# Side-chain replacements in an antibody Fv modelled against acylphosphatase

The starting design is an antibody Fv that sits against loops and an adjoining helix of its target, acylphosphatase, using both variable domains.

Target sequence: MSDRPCRRFRVTGRVQGVWFRASTRREAERLGLSGRAVNLADGSVEVVAAGPQAALDALAAWLRRGPPMARVESVDAEDHPDPGMQGFETG

Starting design: VH: EVQLVQSGAEVKKPGASVKVSCKASGYTLIKSVIHWVRQAPGQGLEWIGGIFPYYGFTKYRQKFQGRVTMTADTSTSTVYMELSSLRSEDTAVYYCARLTIDRTEKKTTLMLDVWGQGTLVTVSS VL: DVQVTQSPSSLSASVGDRVTITCRSSQSILNSIGDNELSWYLHKPGKAPQLLIYEASNRASGVPDRFSGSGSGTDFTLTISSLQPEDFATYYCMQQLDDGYTFGQGTKVEIK

In silico complex, binder last:
């Protein structure tokens, strides 16, 4: 199975109820990344993204700002196994 | 000065559709989120959904999914809400409201503080 | 779906009375930076809803200081310290934690 570079981001702040997941999907699609953005019960957003390292770096930079309604407090990143997703989903 | 001006009252028969407009002035619509809320006679306020024109995103309350469509025309600074397959229980005053974003160094605050005047939609035989 | 439930559904009061309205959410609406995603609205027939309180306890611009909000997590209160003639209206709480907003069923404040 292809093992593309993949990262898991945990994004904290005012990041739910602000179109964060939908905005992340739009940015990931623009960058050619596959993966998901999911609201977590603690109020954070989990983003798992797979694709070229340069695109992952660009997504990481974008996540620190987020969409205009969001207030991002922190973005923690770690390497992650590629789940093999095609396209980018929200959950 | 930010204002939202809605289209006039409508009378419709069951099974028809209605399209209510909400025109924004005093700001750039494309980067704002507009929500729609209604109140039927003798009932409370009910959120219908919202539209974020910049991204082309919509979100609808589940009970309206499949019957409501929200669109935007950024050239005229207008959003629209269309409700199809109308029934008598859809008789209500429909409001649009702007989600105001107040960012500070510490946080972002979101408020529905700018409201349209309301549009009465009456569904009767 | 996060649901919010108001109590009471209606009340009768006189000018000068202290009025307390409660709102309970089905789950915590405290966001990850410690703010409660709850607002309070006033609504009169023929008028648009008016924002009173945002983030549970902050008065919106132009709202008199007789209106105050309190609470955190799942339990919230709107207090009107001294009811005025213009305060007879229906009051709604609203949660805005996620992309789908939910109003309480409303509390009608009527003149005794």
């Amino acid at each position: 199975m292809s093992d593309r570079p993949c990262r898991r981001f945990r994004v904290t702040g005012r990041v739910q109820g602000v179109w964060f997941r939908a905005s992340t999907r739009r940015e990931a699609e623009r960058l050619g990344l596959s993966g998901r953005a999911v609201n977590l019960a603690d109020g954070s957003v989990e983003v798992v993204a797979a694709g070229p390292q340069a695109a992952l770096d660009a997504l990481a930079a974008w996540l620190r700002r987020g969409p205009p309604m969001a207030r991002v407090e922190s973005v923690d990143a770690e390497d992650h196994p590629d789940p093999g997703m095609q396209g980018f989903e929200t959950g | 000065e930010v204002q939202l001006v809605q289209s006039g009252a409508e009378v419709k028969k069951p099974g028809a559709s209605v399209k209510v407009s909400c025109k924004a002035s005093g700001y750039t619509l494309i980067k704002s989120v507009i929500h729609w809320v209604r109140q039927a006679p003798g009932q409370g306020l009910e959120w219908i959904g919202g539209i974020f024109p910049y991204y082309g995103f919509t979100k609808y309350r589940q009970k309206f999914q499949g019957r409501v469509t929200m669109t935007a025309d950024t050239s005229t600074s207008t959003v629209y809400m269309e409700l199809s397959s109308l029934r008598s229980e859809d008789t209500a005053v429909y409001y649009c409201a702007r989600l105001t974003i107040d960012r500070t160094e510490k946080k972002t605050t979101l408020m529905l503080d700018v409201w349209g005047q309301g549009t009465l939609v009456t569904v009767s035989s | 779906d996060v649901q919010v439930t108001q109590s009471p559904s209606s009340l009768s009061a006189s000018v000068g009375d202290r009025v307390t309205i409660t709102c309970r959410s089905s789950q915590s609406i405290l966001n990850s930076i410690g703010d409660n995603e709850l607002s309070w609205y006033l609504h009169k027939p023929g008028k648009a809803p008016q924002l009173l309180i945002y983030e549970a306890s902050n008065r919106a611009s132009g709202v008199p200081d007789r209106f105050s909000g309190s609470g955190s997590g799942t339990d919230f209160t709107l207090t009107i310290s001294s009811l005025q003639p213009e305060d007879f209206a229906t009051y709604y709480c609203m949660q805005q934690l996620d992309d789908g907003y939910t109003f309480g069923q409303g509390t009608k404040v009527e003149i005794k």

Numbering is sequential along each chain, and residues without a VH or VL label belong to the target. CDR-H2 lies against Trp19 and the helix bearing Ala22, Ser23 and Arg26, while CDR-H3 covers Met69 and reaches Arg14. VL meets the loop from Gly13 to Trp19 and forms salt bridges with Arg14 and Arg21. All structures and outcomes here come from computation, with no affinity measured.

## 1. VH 103 and VL 31

Methionine in place of VH Arg103, with glutamine in place of VL Asn31, produces predicted binding equivalent to that of the starting design. Methionine cannot keep the arginine's hydrogen bond from CDR-H3 to the Pro68 backbone. The CDR-L1 glutamine only brushes the target around Gly13 and Gly43. New hydrogen bonds elsewhere, to Gly17, Val18 and Arg26, may offset the loss. The starting design remains the working design, on which candidates are built until one improves on it.

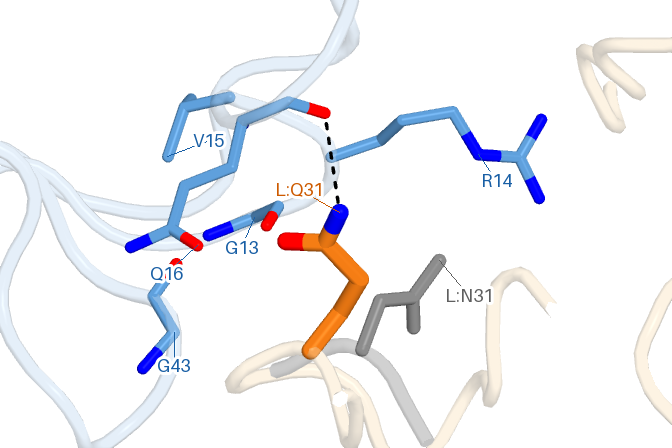
Glutamine (orange) in place of VL Asn31 (gray), with target residues Gly13 to Gln16 and Gly43 in blue. The close-ups each come from a single predicted structure, whose polar contacts are dashed; the description keeps to bonds found in a majority of the models.

## 2. VH 50 and VL 98

The predicted effect of tryptophan in place of VH Gly50 and glutamine in place of VL Asp98 is to reduce binding. The original residues graze Trp19 and Gly17, respectively, and the candidate cannot be placed reliably on the target. An indole may not fit where CDR-H2 had only glycine, although neither replacement is tested alone.

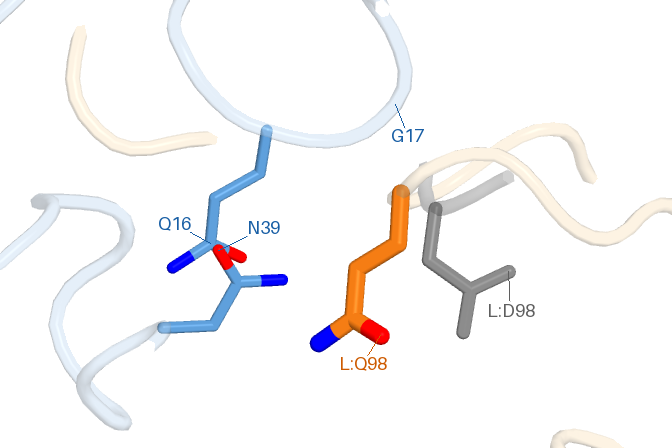
Glutamine in place of VL Asp98, laid onto the earlier design's pose, with Gln16, Gly17 and Asn39.

## 3. VH 101 and VL 99

Against the working design, threonine in place of VH Ile101 with glutamate in place of VL Asp99 is predicted to bind more strongly. In CDR-L3, glutamate keeps the aspartate's salt bridge with Arg21 and hydrogen bond to the Trp19 backbone. It also bonds to the Val18 backbone and rests against Gly17 and Trp19. In CDR-H3, threonine largely gives up the isoleucine's contact with Met69.

The longer acid plausibly reaches the loop's backbone amides more easily, but its share of the gain is not isolated. Both replacements enter the working design.

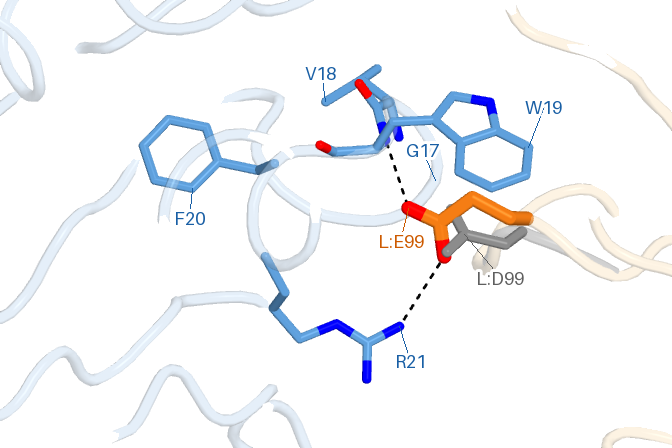
Glutamate in place of VL Asp99, with Gly17 to Arg21.

## 4. VH 57 and VL 35

Lysine in place of VH Phe57 and tryptophan in place of VL Asp35 produce far looser predicted binding than the working design. The phenylalanine lies across Trp19, Ala22, Ser23 and Arg26, whereas the aspartate scarcely meets Arg14. No dependable pose emerges for the candidate. Trading a nonpolar surface for a positive charge near Arg26 is a possible cause, and the bulky tryptophan may contribute.

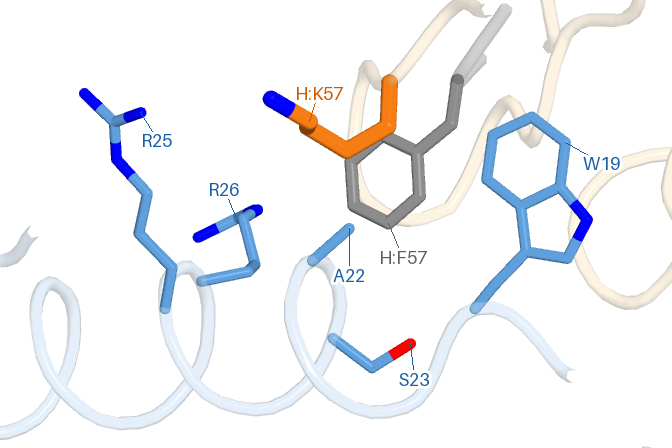
Lysine in place of VH Phe57, with Trp19, Ala22, Ser23, Arg25 and Arg26.

## 5. VH 52 and VL 32

Leucine in place of VH Phe52 and alanine in place of VL Ser32 do essentially nothing to predicted binding. Leucine keeps the contact with Trp19 but loses Pro68. Alanine, lacking a hydroxyl, forfeits the hydrogen bond to the Gly13 backbone and meets Asp42 instead of Gly43 and Ser44. Neither the ring nor the hydroxyl appears essential in this pairing.

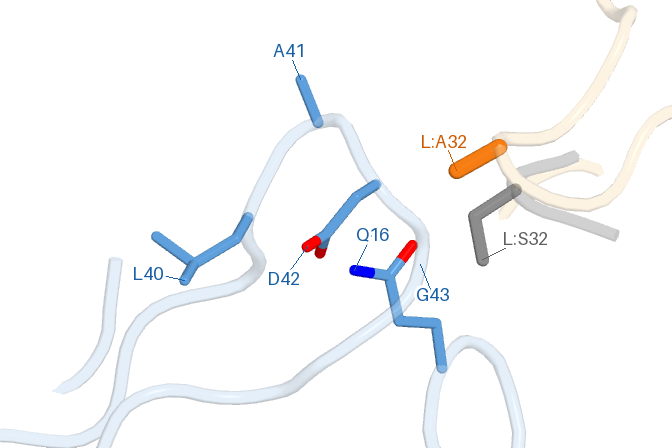
Alanine in place of VL Ser32, with Gln16 and Leu40 to Gly43, the old binder laid onto the new pose.

## 6. VL 35 and VL 98

Against the working design, leucine in place of VL Asp35 with asparagine in place of VL Asp98 is equivalent in modelled binding. VL 35 stays at the fringe of Arg14. The neutral asparagine loses a salt bridge with Arg21 and only skims Gly17. That bridge may be dispensable because VL Glu99 also pairs with Arg21.

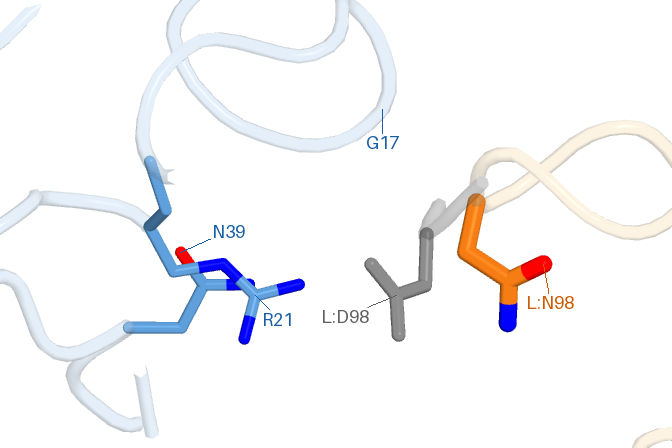
Asparagine in place of VL Asp98, with Gly17, Arg21 and Asn39.

## 7. VH 54 and VL 31

Tryptophan in place of both VH Tyr54 and VL Asn31 produces about the same predicted binding as the working design. VH 54 exchanges packing against Pro68 for a glancing contact with Glu27, and VL 31, already peripheral, finds no lasting partner. The pose shifts, adding contacts with Pro68, Met69 and Glu27 while CDR-H3 loses packing against Arg14, Val18 and Arg71. These changes seem to cancel.

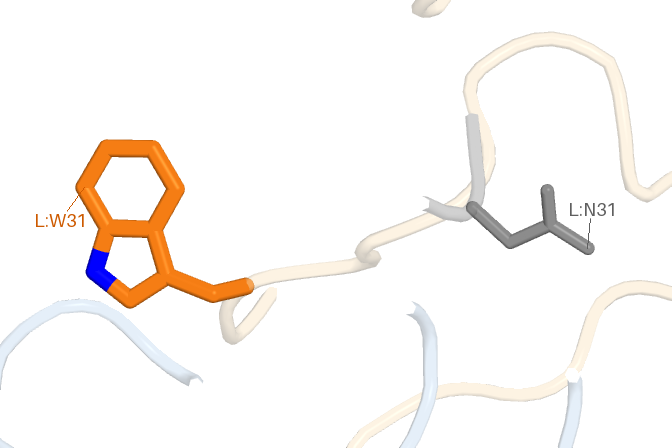
Tryptophan in place of VL Asn31, the old binder laid onto the new pose, with no target residue near enough to draw.

## 8. VH 55 and VL 99

The expected effect of asparagine in place of VH Tyr55 and leucine in place of VL Glu99 is to reduce binding. The candidate's placement is uncertain, so only the old contacts offer clues. The tyrosine leans on Ser23 and Arg26, a surface asparagine would probably cover less well. Leucine cannot reproduce the glutamate's hydrogen bonds to the loop or its salt bridge. Either loss could be responsible.

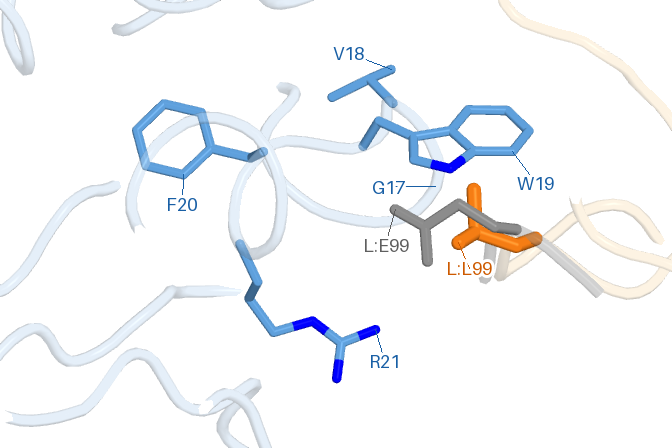
Leucine in place of VL Glu99, with Gly17 to Arg21.

## 9. VH 55 and VL 97

Against the working design, alanine in place of VH Tyr55 with tyrosine in place of VL Leu97 is predicted to bind more weakly. Alanine still touches Arg26 and bonds to it through its own backbone, but no longer reaches Ser23. VL 97 loses its backbone-to-backbone hydrogen bond with Gly17 and makes only faint contacts. The larger ring may displace CDR-L3, which would explain how a side-chain change breaks a main-chain bond.

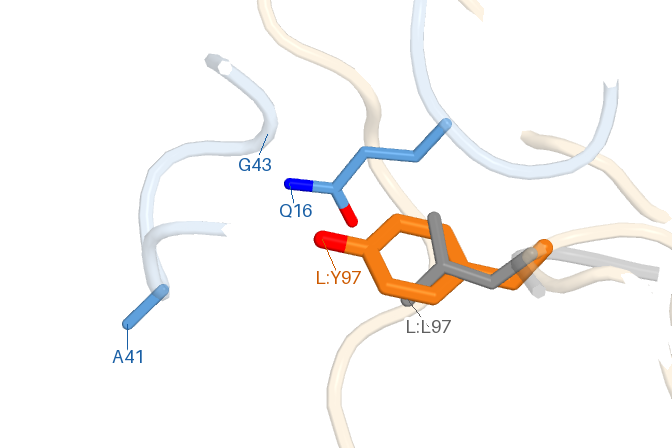
Tyrosine in place of VL Leu97, with Gln16, Ala41 and Gly43.

## 10. VH 106 and VL 31

Glycine in place of VH Lys106 and glutamine in place of VL Asn31 produce computed binding equivalent to that of the working design. The hydrogen bond from the VH 106 backbone to Arg71 disappears, while the longer VL amide gains one to the Gln16 backbone. The exchange may be roughly even.

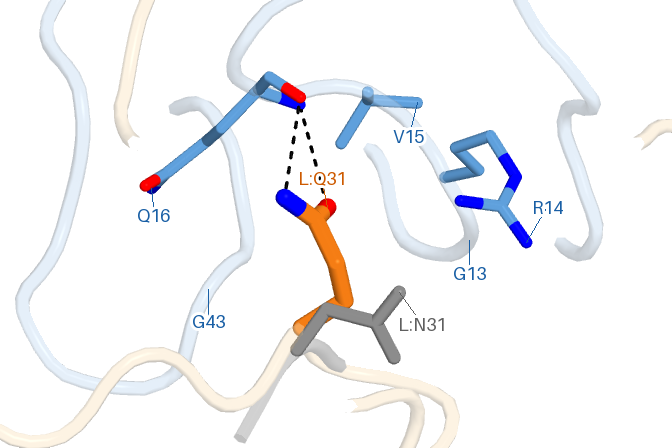
Glutamine in place of VL Asn31, with Gly13 to Gln16 and Gly43.

## 11. VL 32 and VL 33

Methionine in place of VL Ser32 and asparagine in place of VL Ile33 reduce predicted binding. Methionine lies against Asp42 and Gly43 but cannot make the serine's hydrogen bond to Gly13. Asparagine loses the isoleucine's packing against Gly13 and Glu73. Since candidate 5 tolerates losing that hydrogen bond, added bulk at VL 32 or lost packing at VL 33 is the likelier cause.

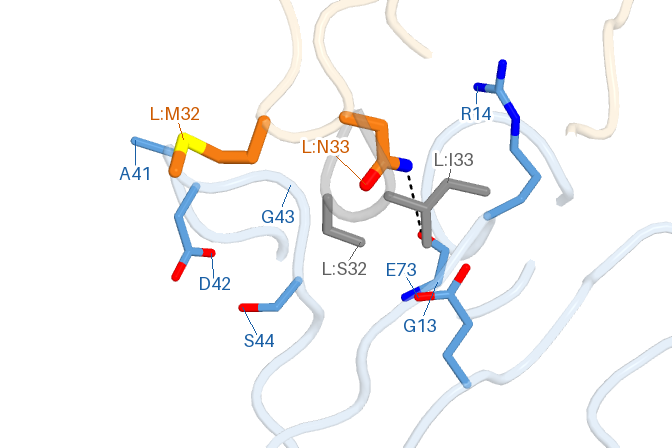
Methionine in place of VL Ser32 and asparagine in place of VL Ile33, with Gly13, Arg14, Asp42, Gly43 and Glu73.

## 12. VL 32 and VL 33

Against the working design, arginine in place of VL Ser32 with leucine in place of VL Ile33 is weaker in modelled binding. Arginine loses the Gly13 hydrogen bond and brings its positive charge near Arg10. Leucine retains contact with Gly13 and meets Arg14 instead of Glu73. With nonpolar packing preserved at VL 33, repulsion or crowding at VL 32 is a reasonable explanation.

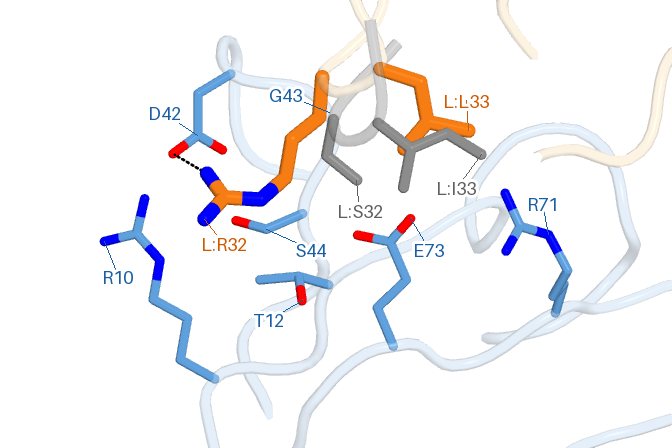
Arginine in place of VL Ser32 and leucine in place of VL Ile33, with Arg10, Thr12, Gly43, Arg71 and Glu73.

## 13. VH 107 and VH 110

Glutamine in place of VH Lys107 and tyrosine in place of VH Leu110 produce predicted binding on a par with the working design. VH 107 loses a marginal contact with Arg71, and VH 110 moves from Arg14 and Val18 to Met69. In the shifted pose, new hydrogen bonds to Glu27 and the Arg65 backbone may compensate for VL Glu99 losing Trp19.

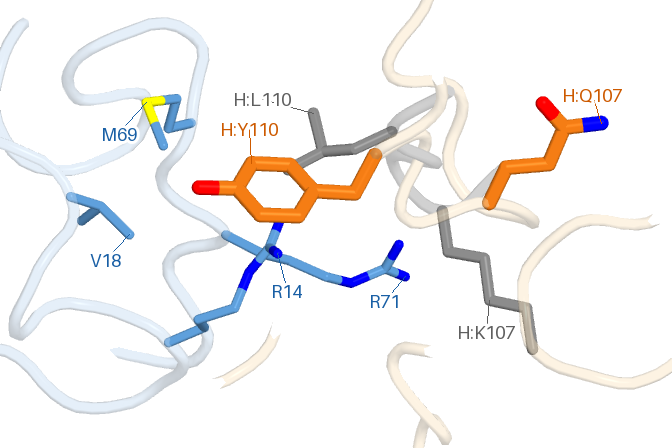
Tyrosine in place of VH Leu110 and glutamine in place of VH Lys107, with Arg14, Val18, Met69 and Arg71, the old binder laid onto the new pose.

## 14. VH 57 and VH 108

The predicted effect of leucine in place of VH Phe57 and alanine in place of VH Thr108 is to improve binding greatly. Leucine keeps Trp19, Ala22 and Arg26 but releases Ser23. Alanine retains the hydrogen bond from its backbone to Arg14 while shedding packing against Arg14 and Arg71. Elsewhere, VH Val33 and VH Phe52 gain contact with Met69, and VH Tyr55 bonds to Glu27. VH Leu99 loses packing against Met69, VH Leu110 loses Val18, and VL Glu99 loses its salt bridge.

The smaller side chains may let VH settle more comfortably, although the contacts alone do not explain so large a gain. Both replacements enter the working design, their separate effects unknown.

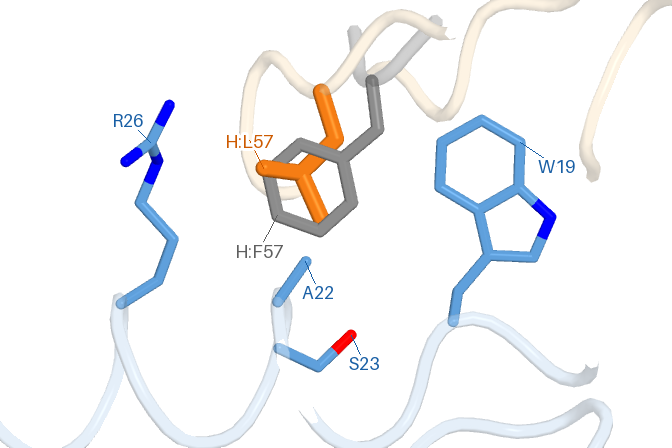
Leucine in place of VH Phe57, with Trp19, Ala22, Ser23 and Arg26.

## 15. VH 33 and VH 99

Against the working design, alanine in place of VH Val33 with glutamine in place of VH Leu99 is predicted to bind far more weakly. The CDR-H1 alanine still touches Trp19 and Met69. Glutamine packs against Met69, which leucine only grazes, and adds hydrogen bonds to Trp19 and the Gly17 backbone. However, CDR-H3 loses contacts with Pro68, and VH Leu57 loses Arg26. The new bonds may fail to repay the cost of burying an amide and thinning the nonpolar cover. Neither replacement is kept.

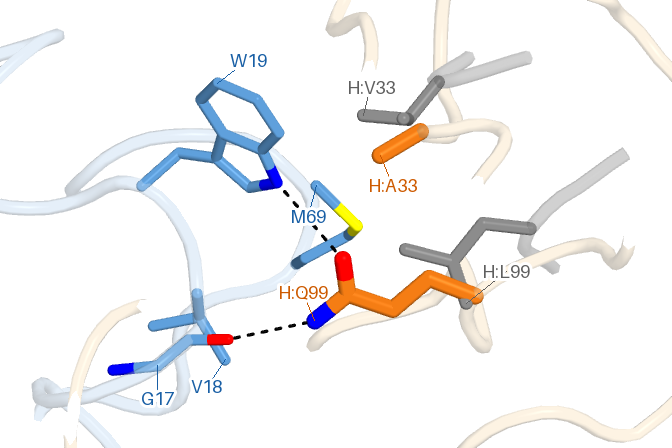
Alanine in place of VH Val33 and glutamine in place of VH Leu99, with Gly17, Val18, Trp19 and Met69.

## The final design and what the target favors

The best design is candidate 14, predicted to bind far better than the start. It carries VH Leu57, VH Thr101, VH Ala108 and VL Glu99.

Final design: VH: EVQLVQSGAEVKKPGASVKVSCKASGYTLIKSVIHWVRQAPGQGLEWIGGIFPYYGLTKYRQKFQGRVTMTADTSTSTVYMELSSLRSEDTAVYYCARLTTDRTEKKATLMLDVWGQGTLVTVSS VL: DVQVTQSPSSLSASVGDRVTITCRSSQSILNSIGDNELSWYLHKPGKAPQLLIYEASNRASGVPDRFSGSGSGTDFTLTISSLQPEDFATYYCMQQLDEGYTFGQGTKVEIK

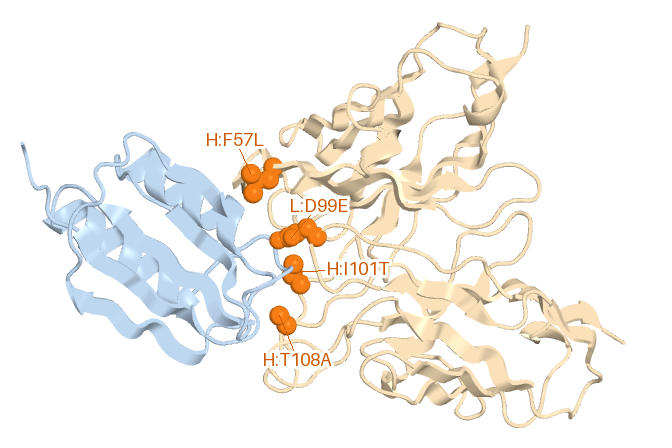
The final complex, with the target pale blue, the binder pale orange and side chains that differ from the start as orange spheres.

Because replacements come in pairs, preferences at single positions are inferences. The predictions favor a largely nonpolar cover over Trp19 and Met69, supplied by VH Val33, VH Phe52, VH Leu57 and VH Leu110, with VH Tyr55 against the helix at Ser23, Arg26 and Glu27. A small residue suffices at VH 108, whose backbone holds Arg14 alongside salt bridges from VL Glu37 and VL Glu55. Along the target loop, they favor glutamate at VL 99, apparently more for its reach to the backbone than for pairing with Arg21, together with a small residue at VL 32 and a nonpolar one at VL 33.

The predictions disfavor positive charge near Arg10 or Arg26, added bulk at VH 50 or VL 97, a short side chain at VH 55, and a smaller VH 33 combined with a polar VH 99, even when that adds hydrogen bonds.